The target is a Bet v I/Major latex protein domain-containing protein from Phaseoleae, and its sequence may represent just one domain. The binding site combines a strand near the N-terminus with the face of a helix near the C-terminus.

Target sequence: MAYSQLQKLEANVSIKASAEQFYDVLCHKTHQIPKIFPEKALSVEILKGAWGTEGSIISWNYLYEGKVCVAKEVIEGIDKKNKKMSFKVIEGDVLGHYKSFKFIMQVTPKEKGSVVQCVVEYEKQKDHIPDPHTLLQSTVELCKKINAYLTQDNN

Starting binder, a 72-residue minibinder: MLVAEFKYGEYTVEVYVERRGDLFEITLPFSSDDPDLTYAKTNFLKPSQVKDHFAKVEAKLGVDLDVEVDLN

Backbone model:
Amino acid sequence: MAYSQLQKLEANVSIKASAEQFYDVLCHKTHQIPKIFPEKALSVEILKGAWGTEGSIISWNYLYEGKVCVAKEVIEGIDKKNKKMSFKVIEGDVLGHYKSFKFIMQVTPKEKGSVVQCVVEYEKQKDHIPDPHTLLQSTVELCKKINAYLTQDNN
Amino acid sequence: MLVAEFKYGEYTVEVYVERRGDLFEITLPFSSDDPDLTYAKTNFLKPSQVKDHFAKVEAKLGVDLDVEVDLN
């Protein structure tokens, strides 16, 4: 039986902040995200390892469609040169609908500011499961909130 | 490789096809009205799935893509 194959949704978000500043928040200061984006990122804690460290395990509480959800993620694919990293979901509410689910983030300098590539890479449990547009949109929203935080932008 | 480009409402939509080993990587970028934001959807399909996939895209978006892809 051939169910859902690997799929990707991606968004590319142009921001004013430098790629280095944005990546530093995402990679090394992940614990600040609940203060930066309190509307959906309720809390994050480190379960194993350290912030900014390959193989570390973190746990989120977040709002999704009016509900508090949880996710445990492995931090992987840290590439500081290319300002890339991934968060692979190993436990949590999204795995009720997806066999696998990974957030992949990369920040690239531009002439003016930078571009954040936000990717969700996933396999659906069943073919009728919707693509995770709302989760991708939440990631885009996070990028905008981090940008505002770094540039004192009011939205 | 870009194999199609069309307008869907105010969006410009492109279709890219790349072979990745035993699979085809099919990417549909959408240019949004927000100049600072673009989106794309990517599927990884066996050669046998490509024709049906394009038929579903055509039906969903109400377009005729007229795409020929060498599946061999």

All structures and outcomes here come from a prediction model's scoring of the interface, and none is confirmed by experiment.

At the start, the binder's fourth strand lies along the target's strand, with binder A40 and T42 making backbone hydrogen bonds to target E10 and K8. Binder K41 forms a salt bridge with target D131. Each round mutates the incumbent, the best design so far.

## Round 1

Problem: Binder E25, on the third strand, grazes target K8, while loop residue D34 has no lasting target contact. What do E25->V and D34->S do?

Solution: The variant ranks level with the incumbent, which stays. Neither new residue holds a contact, suggesting that these two acids contribute little here.

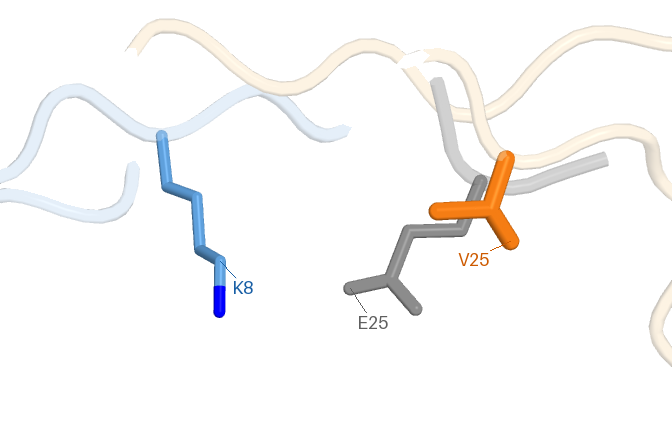
E25->V is shown near target K8, with the old side chain gray, the new one orange and target residues blue, as in all the close-ups. Throughout, dashed lines are the polar contacts of just the one model drawn; the text follows the consensus of the predictions, so the two can differ.

## Round 2

Problem: Binder A40 pairs with and rests against target E10, and F44, further along the strand, packs against target L6 and K8. How do A40->R and F44->H fare?

Solution: The pair is far inferior by the score, and the model cannot place the binder reliably. Arginine might crowd the paired strands, or histidine might offer too little nonpolar surface. The two effects cannot be separated.

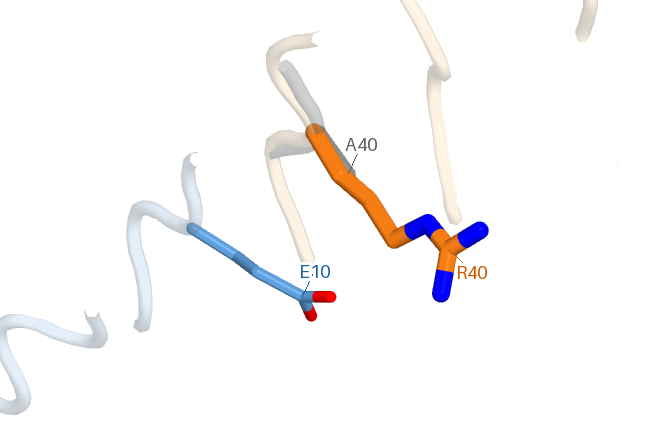
A40->R is shown with target E10.

## Round 3

Problem: Binder T42 bonds to the backbone of target K8 and leans on that residue, while F44 covers L6 and K8. What follows from T42->D with F44->L?

Solution: This variant ranks far lower, with no dependable binding geometry. Aspartate favors strands less than threonine does, and leucine lacks a broad ring. Either could be responsible.

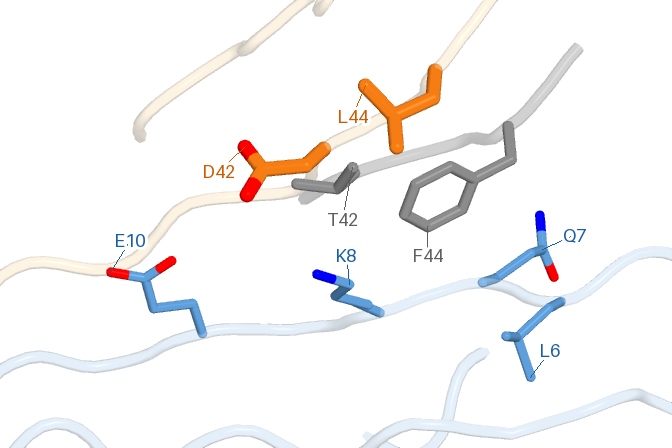
T42->D and F44->L are shown with target L6, Q7, K8 and E10.

## Round 4

Problem: Binder F44 lies against target L6 and K8, and loop residue K46 brushes target Q5. What happens with F44->D and K46->N?

Solution: The design falls far below the incumbent, and its placement becomes uncertain. A small charged group is probably a poor partner for L6, though K46->N may also contribute.

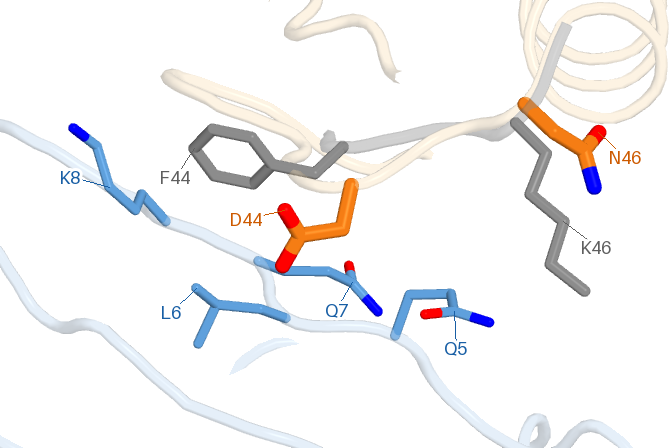
F44->D and K46->N are overlaid on the earlier design's pose, beside target Q5, L6, Q7 and K8.

## Round 5

Problem: Binder L37, in the loop before the fourth strand, touches V140 on the target helix, and A40 pairs with target E10. What comes of L37->Y and A40->S?

Solution: The variant is superior by the score and becomes the incumbent. Y37 packs against target A11, V13 and V140 and hydrogen-bonds to Q137, while S40 keeps the backbone bond. Binder Y39 trades target A11 for L9 and H133, hydrogen-bonding to the latter. Tyrosine's ability to span strand and helix is a plausible reason, but neither mutation is tested alone.

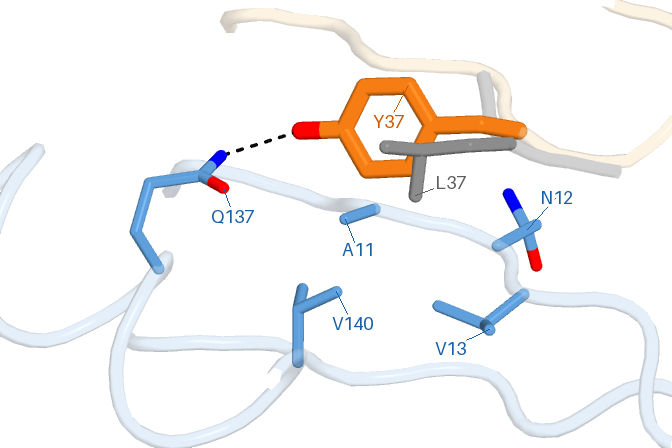
L37->Y is shown with target A11, V13, Q137 and V140.

## Round 6

Problem: Binder L45, at the end of the fourth strand, makes only glancing contact with target Q5. What does L45->N do?

Solution: It ranks far lower, and the model finds no convincing pose. So faint a contact does not explain this. Leucine may help support the binder's own structure.

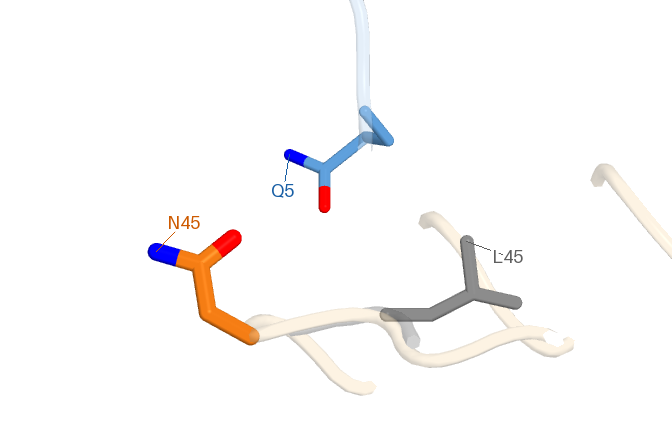
L45->N is overlaid on the earlier design's pose, near target Q5.

## Round 7

Problem: Binder F44 rests on target L6 and K8, and L45 skims Q5. How does F44->Q with L45->Y compare?

Solution: By the score it is far inferior, with no trustworthy docking arrangement. Every replacement of F44 so far, each with a second mutation, has failed this way. That hints at a need for a large hydrophobic ring without proving it.

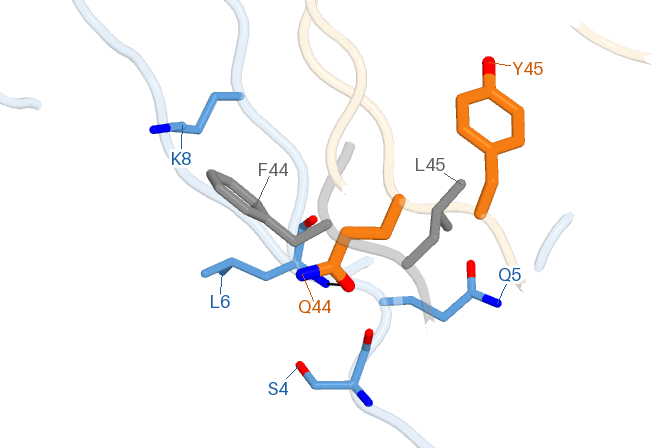
F44->Q and L45->Y are shown with target S4, Q5, L6 and K8.

## Round 8

Problem: Binder Y37 contacts target A11, V13 and V140 and hydrogen-bonds to Q137. What is the effect of Y37->D?

Solution: The mutation ranks lower. D37 keeps V13, bonds to the backbone of target S14 and forms a salt bridge with K144, as does binder D34. However, the other contacts of Y37 disappear, and binder D36 lets go of S14. The new charge pairs apparently cannot replace a ring on this largely nonpolar patch.

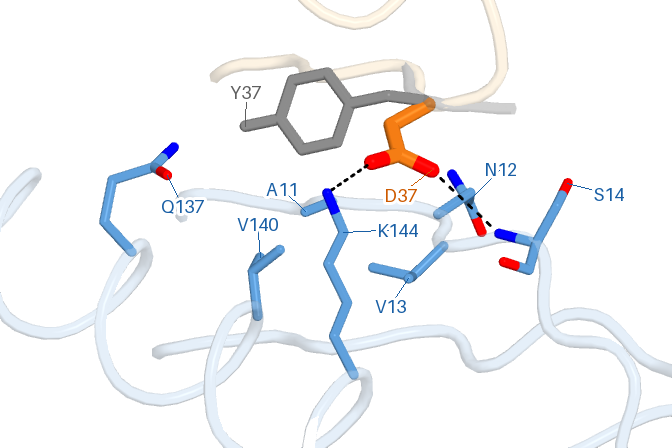
Y37->D is shown with target A11, V13, S14, Q137, V140 and K144.

## Round 9

Problem: Binder Y37 links target A11 and V13 to Q137 and V140, while L45 just reaches Q5. What results from Y37->V with L45->N?

Solution: The combination is inferior by the score. V37 retains V13 and V140 but misses A11 and Q137, perhaps because it is too short, and N45 holds no contact. Either mutation could account for the drop. The contacts do not reveal why it is milder than with L45->N alone.

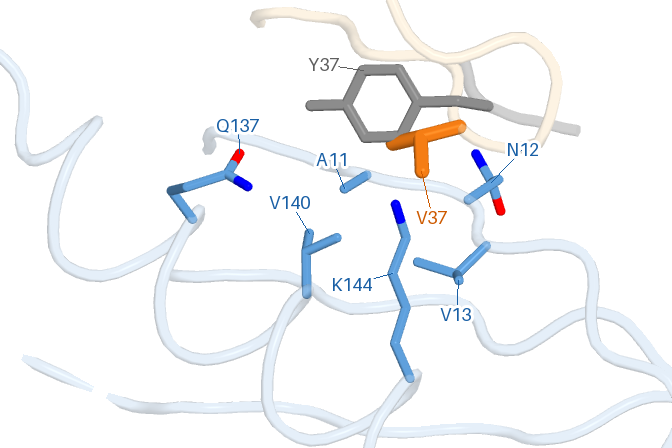
Y37->V is shown with target A11, V13, Q137 and V140.

## Round 10

Problem: Binder F44 packs against target L6 and K8. What happens with F44->W?

Solution: Tryptophan ranks higher and is carried forward. W44 keeps both contacts, adds target Q7 and makes a hydrogen bond to S4 involving the backbone. On the binder's first helix, K56 and K60 gain salt bridges to target D127 and D131. The larger ring probably covers this end of the target strand more fully.

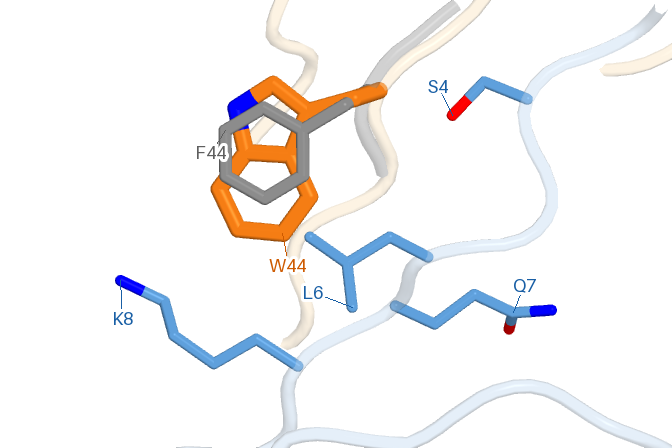
F44->W is shown with target S4, L6, Q7 and K8.

## Round 11

Problem: Binder loop residue T38 has a backbone bond and a second hydrogen bond to target N12. What does T38->S do?

Solution: The ranking is essentially unchanged, so the incumbent remains. S38 keeps only the backbone bond, and binder Y39 shifts from target L9 and H133 toward A11. The second bond to N12 seems dispensable.

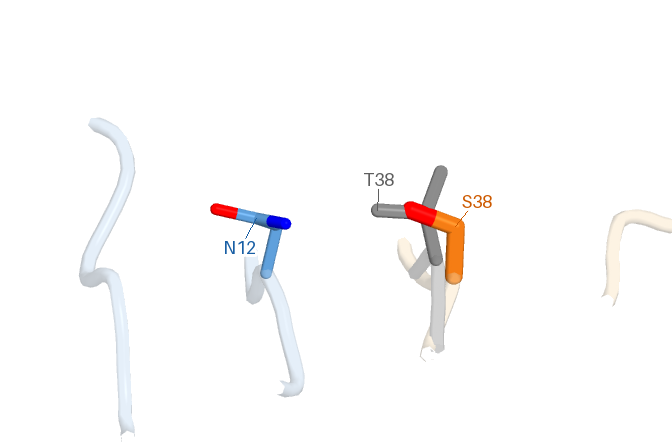
T38->S is shown with target N12.

## Round 12

Problem: Binder D36 pairs with and touches target S14, and S40 bonds to the backbone of target E10. How do D36->V and S40->H fare?

Solution: Together they rank far lower, leaving the binder's position unresolved. As in round 2, a bulky residue at position 40 may disturb the pairing, but losing the loop's aspartate could matter as much.

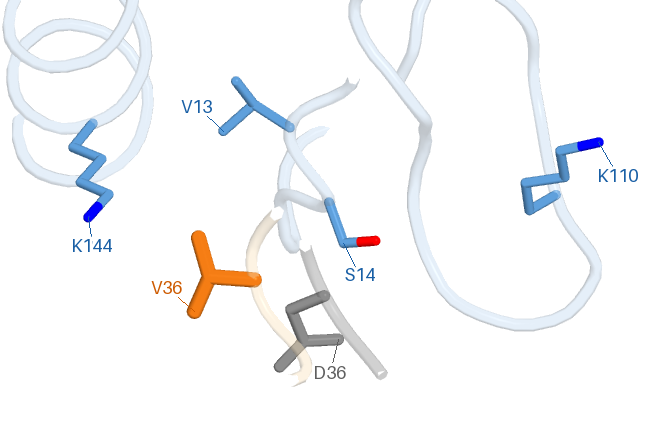
D36->V is shown with target V13, S14, K110 and K144.

## Round 13

Problem: Binder Y39, on the fourth strand, packs against target L9, H133 and L136 and hydrogen-bonds to H133. What follows from Y39->R?

Solution: Arginine is inferior by the score. Its only contact is target A11. A flexible, charged side chain probably fits between these leucines and the histidine less well than a flat ring does.

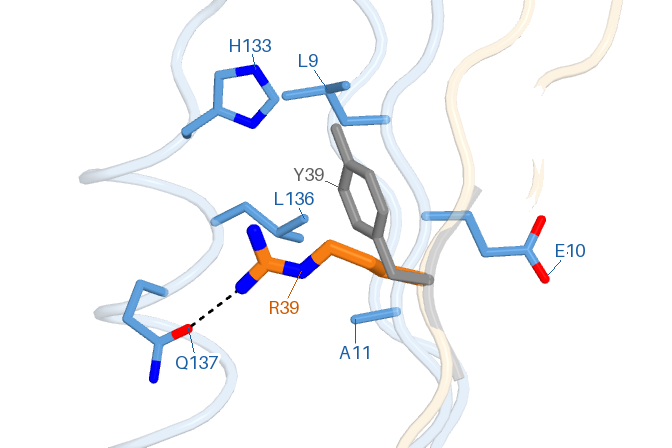
Y39->R is shown with target L9, A11, H133 and L136.

## Round 14

Problem: Binder T42 pairs with the backbone of target K8 and packs against that residue. What is the effect of T42->Y?

Solution: The design ranks lower. Y42 preserves both interactions and adds packing and a hydrogen bond with target E10, so the contacts do not explain the loss. Compact, beta-branched threonine may simply suit this strand position better.

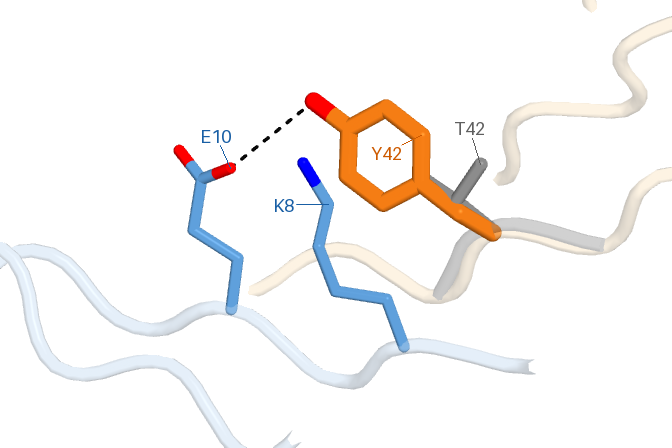
T42->Y is shown with target K8 and E10.

## Round 15

Problem: Binder Y39 sits against target L9, H133 and L136, and S40 pairs with E10. What comes of Y39->N with S40->A?

Solution: The score marks this variant as far inferior. N39 touches only target A11, while A40 keeps the backbone bond and rests on E10. Alanine was tolerated in the starting design, so the lost tyrosine is the likelier cause.

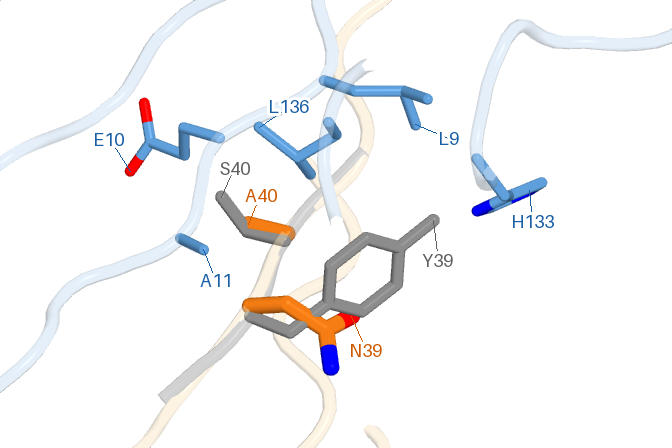
Y39->N and S40->A are shown with target L9, E10, A11, H133 and L136.

## Round 16

Problem: Binder T38 hydrogen-bonds to target N12, and K51, on the first helix, has no persistent target contact. How does T38->S with K51->N compare?

Solution: The pair is superior by the score and becomes the incumbent. S38 only brushes target A11, and N51 makes no stable contact. Binder D36 exchanges target S14 for a salt bridge with K144, Y37 loses A11, and K41 comes close to the like charge of target K124. Since T38->S alone was neutral, K51->N seems to matter, by itself or together with serine. The contacts leave the mechanism unclear.

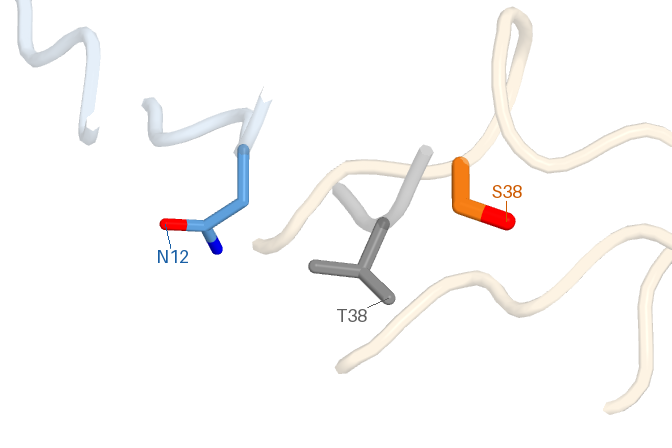
T38->S is shown with target N12.

## Round 17

Problem: Binder L45 grazes target Q5, and helix residue K56 lightly touches target D127. What do L45->I and K56->R do?

Solution: The variant ranks about the same, and the incumbent stands. Neither new residue keeps a target contact. Both swaps preserve side-chain character, which probably explains why they are tolerated.

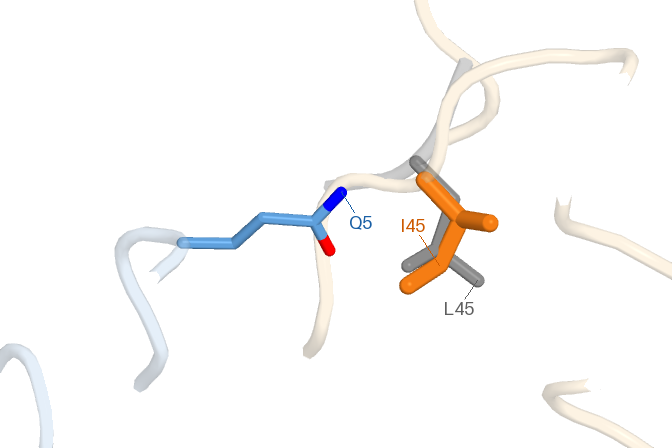
L45->I is shown near target Q5.

## The final design

The best design is the round 16 variant, carrying L37->Y, T38->S, A40->S, F44->W and K51->N. It ranks far higher than the start, and its interface is predicted with confidence.

Final sequence: MLVAEFKYGEYTVEVYVERRGDLFEITLPFSSDDPDYSYSKTNWLKPSQVNDHFAKVEAKLGVDLDVEVDLN

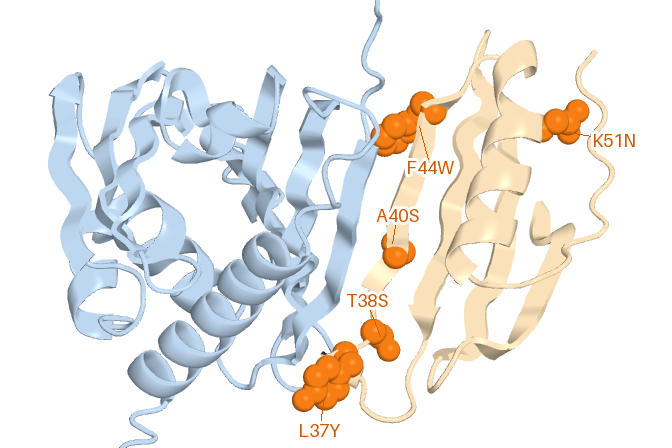
The whole final complex is shown with the target pale blue, the binder pale orange and the side chains that differ from the start as orange spheres.

## What the target wants

The predictions favor a binder strand that pairs with target K8 and E10, using compact residues such as S40 and T42, flanked by aromatic rings. Binder Y39 fits against target L9 and H133, and tryptophan is the best residue tried at position 44, covering L6, Q7 and K8. Binder K41, never varied, hydrogen-bonds to target Q7 and forms a salt bridge with D131, while D36 pairs its charge with K144.

Tyrosine is also favored at binder position 37, although it is not among the final model's steady contacts. Position 45 appears to prefer an aliphatic side chain despite its minimal contact with the target.

The predictions argue against aspartate at 37, arginine at 39, tyrosine at 42 and asparagine at 45. With less certainty, because these mutations came in pairs, they also disfavor asparagine at 39, bulky residues at 40 and anything smaller than phenylalanine at 44. Extra hydrogen bonds or salt bridges do not by themselves raise predicted binding.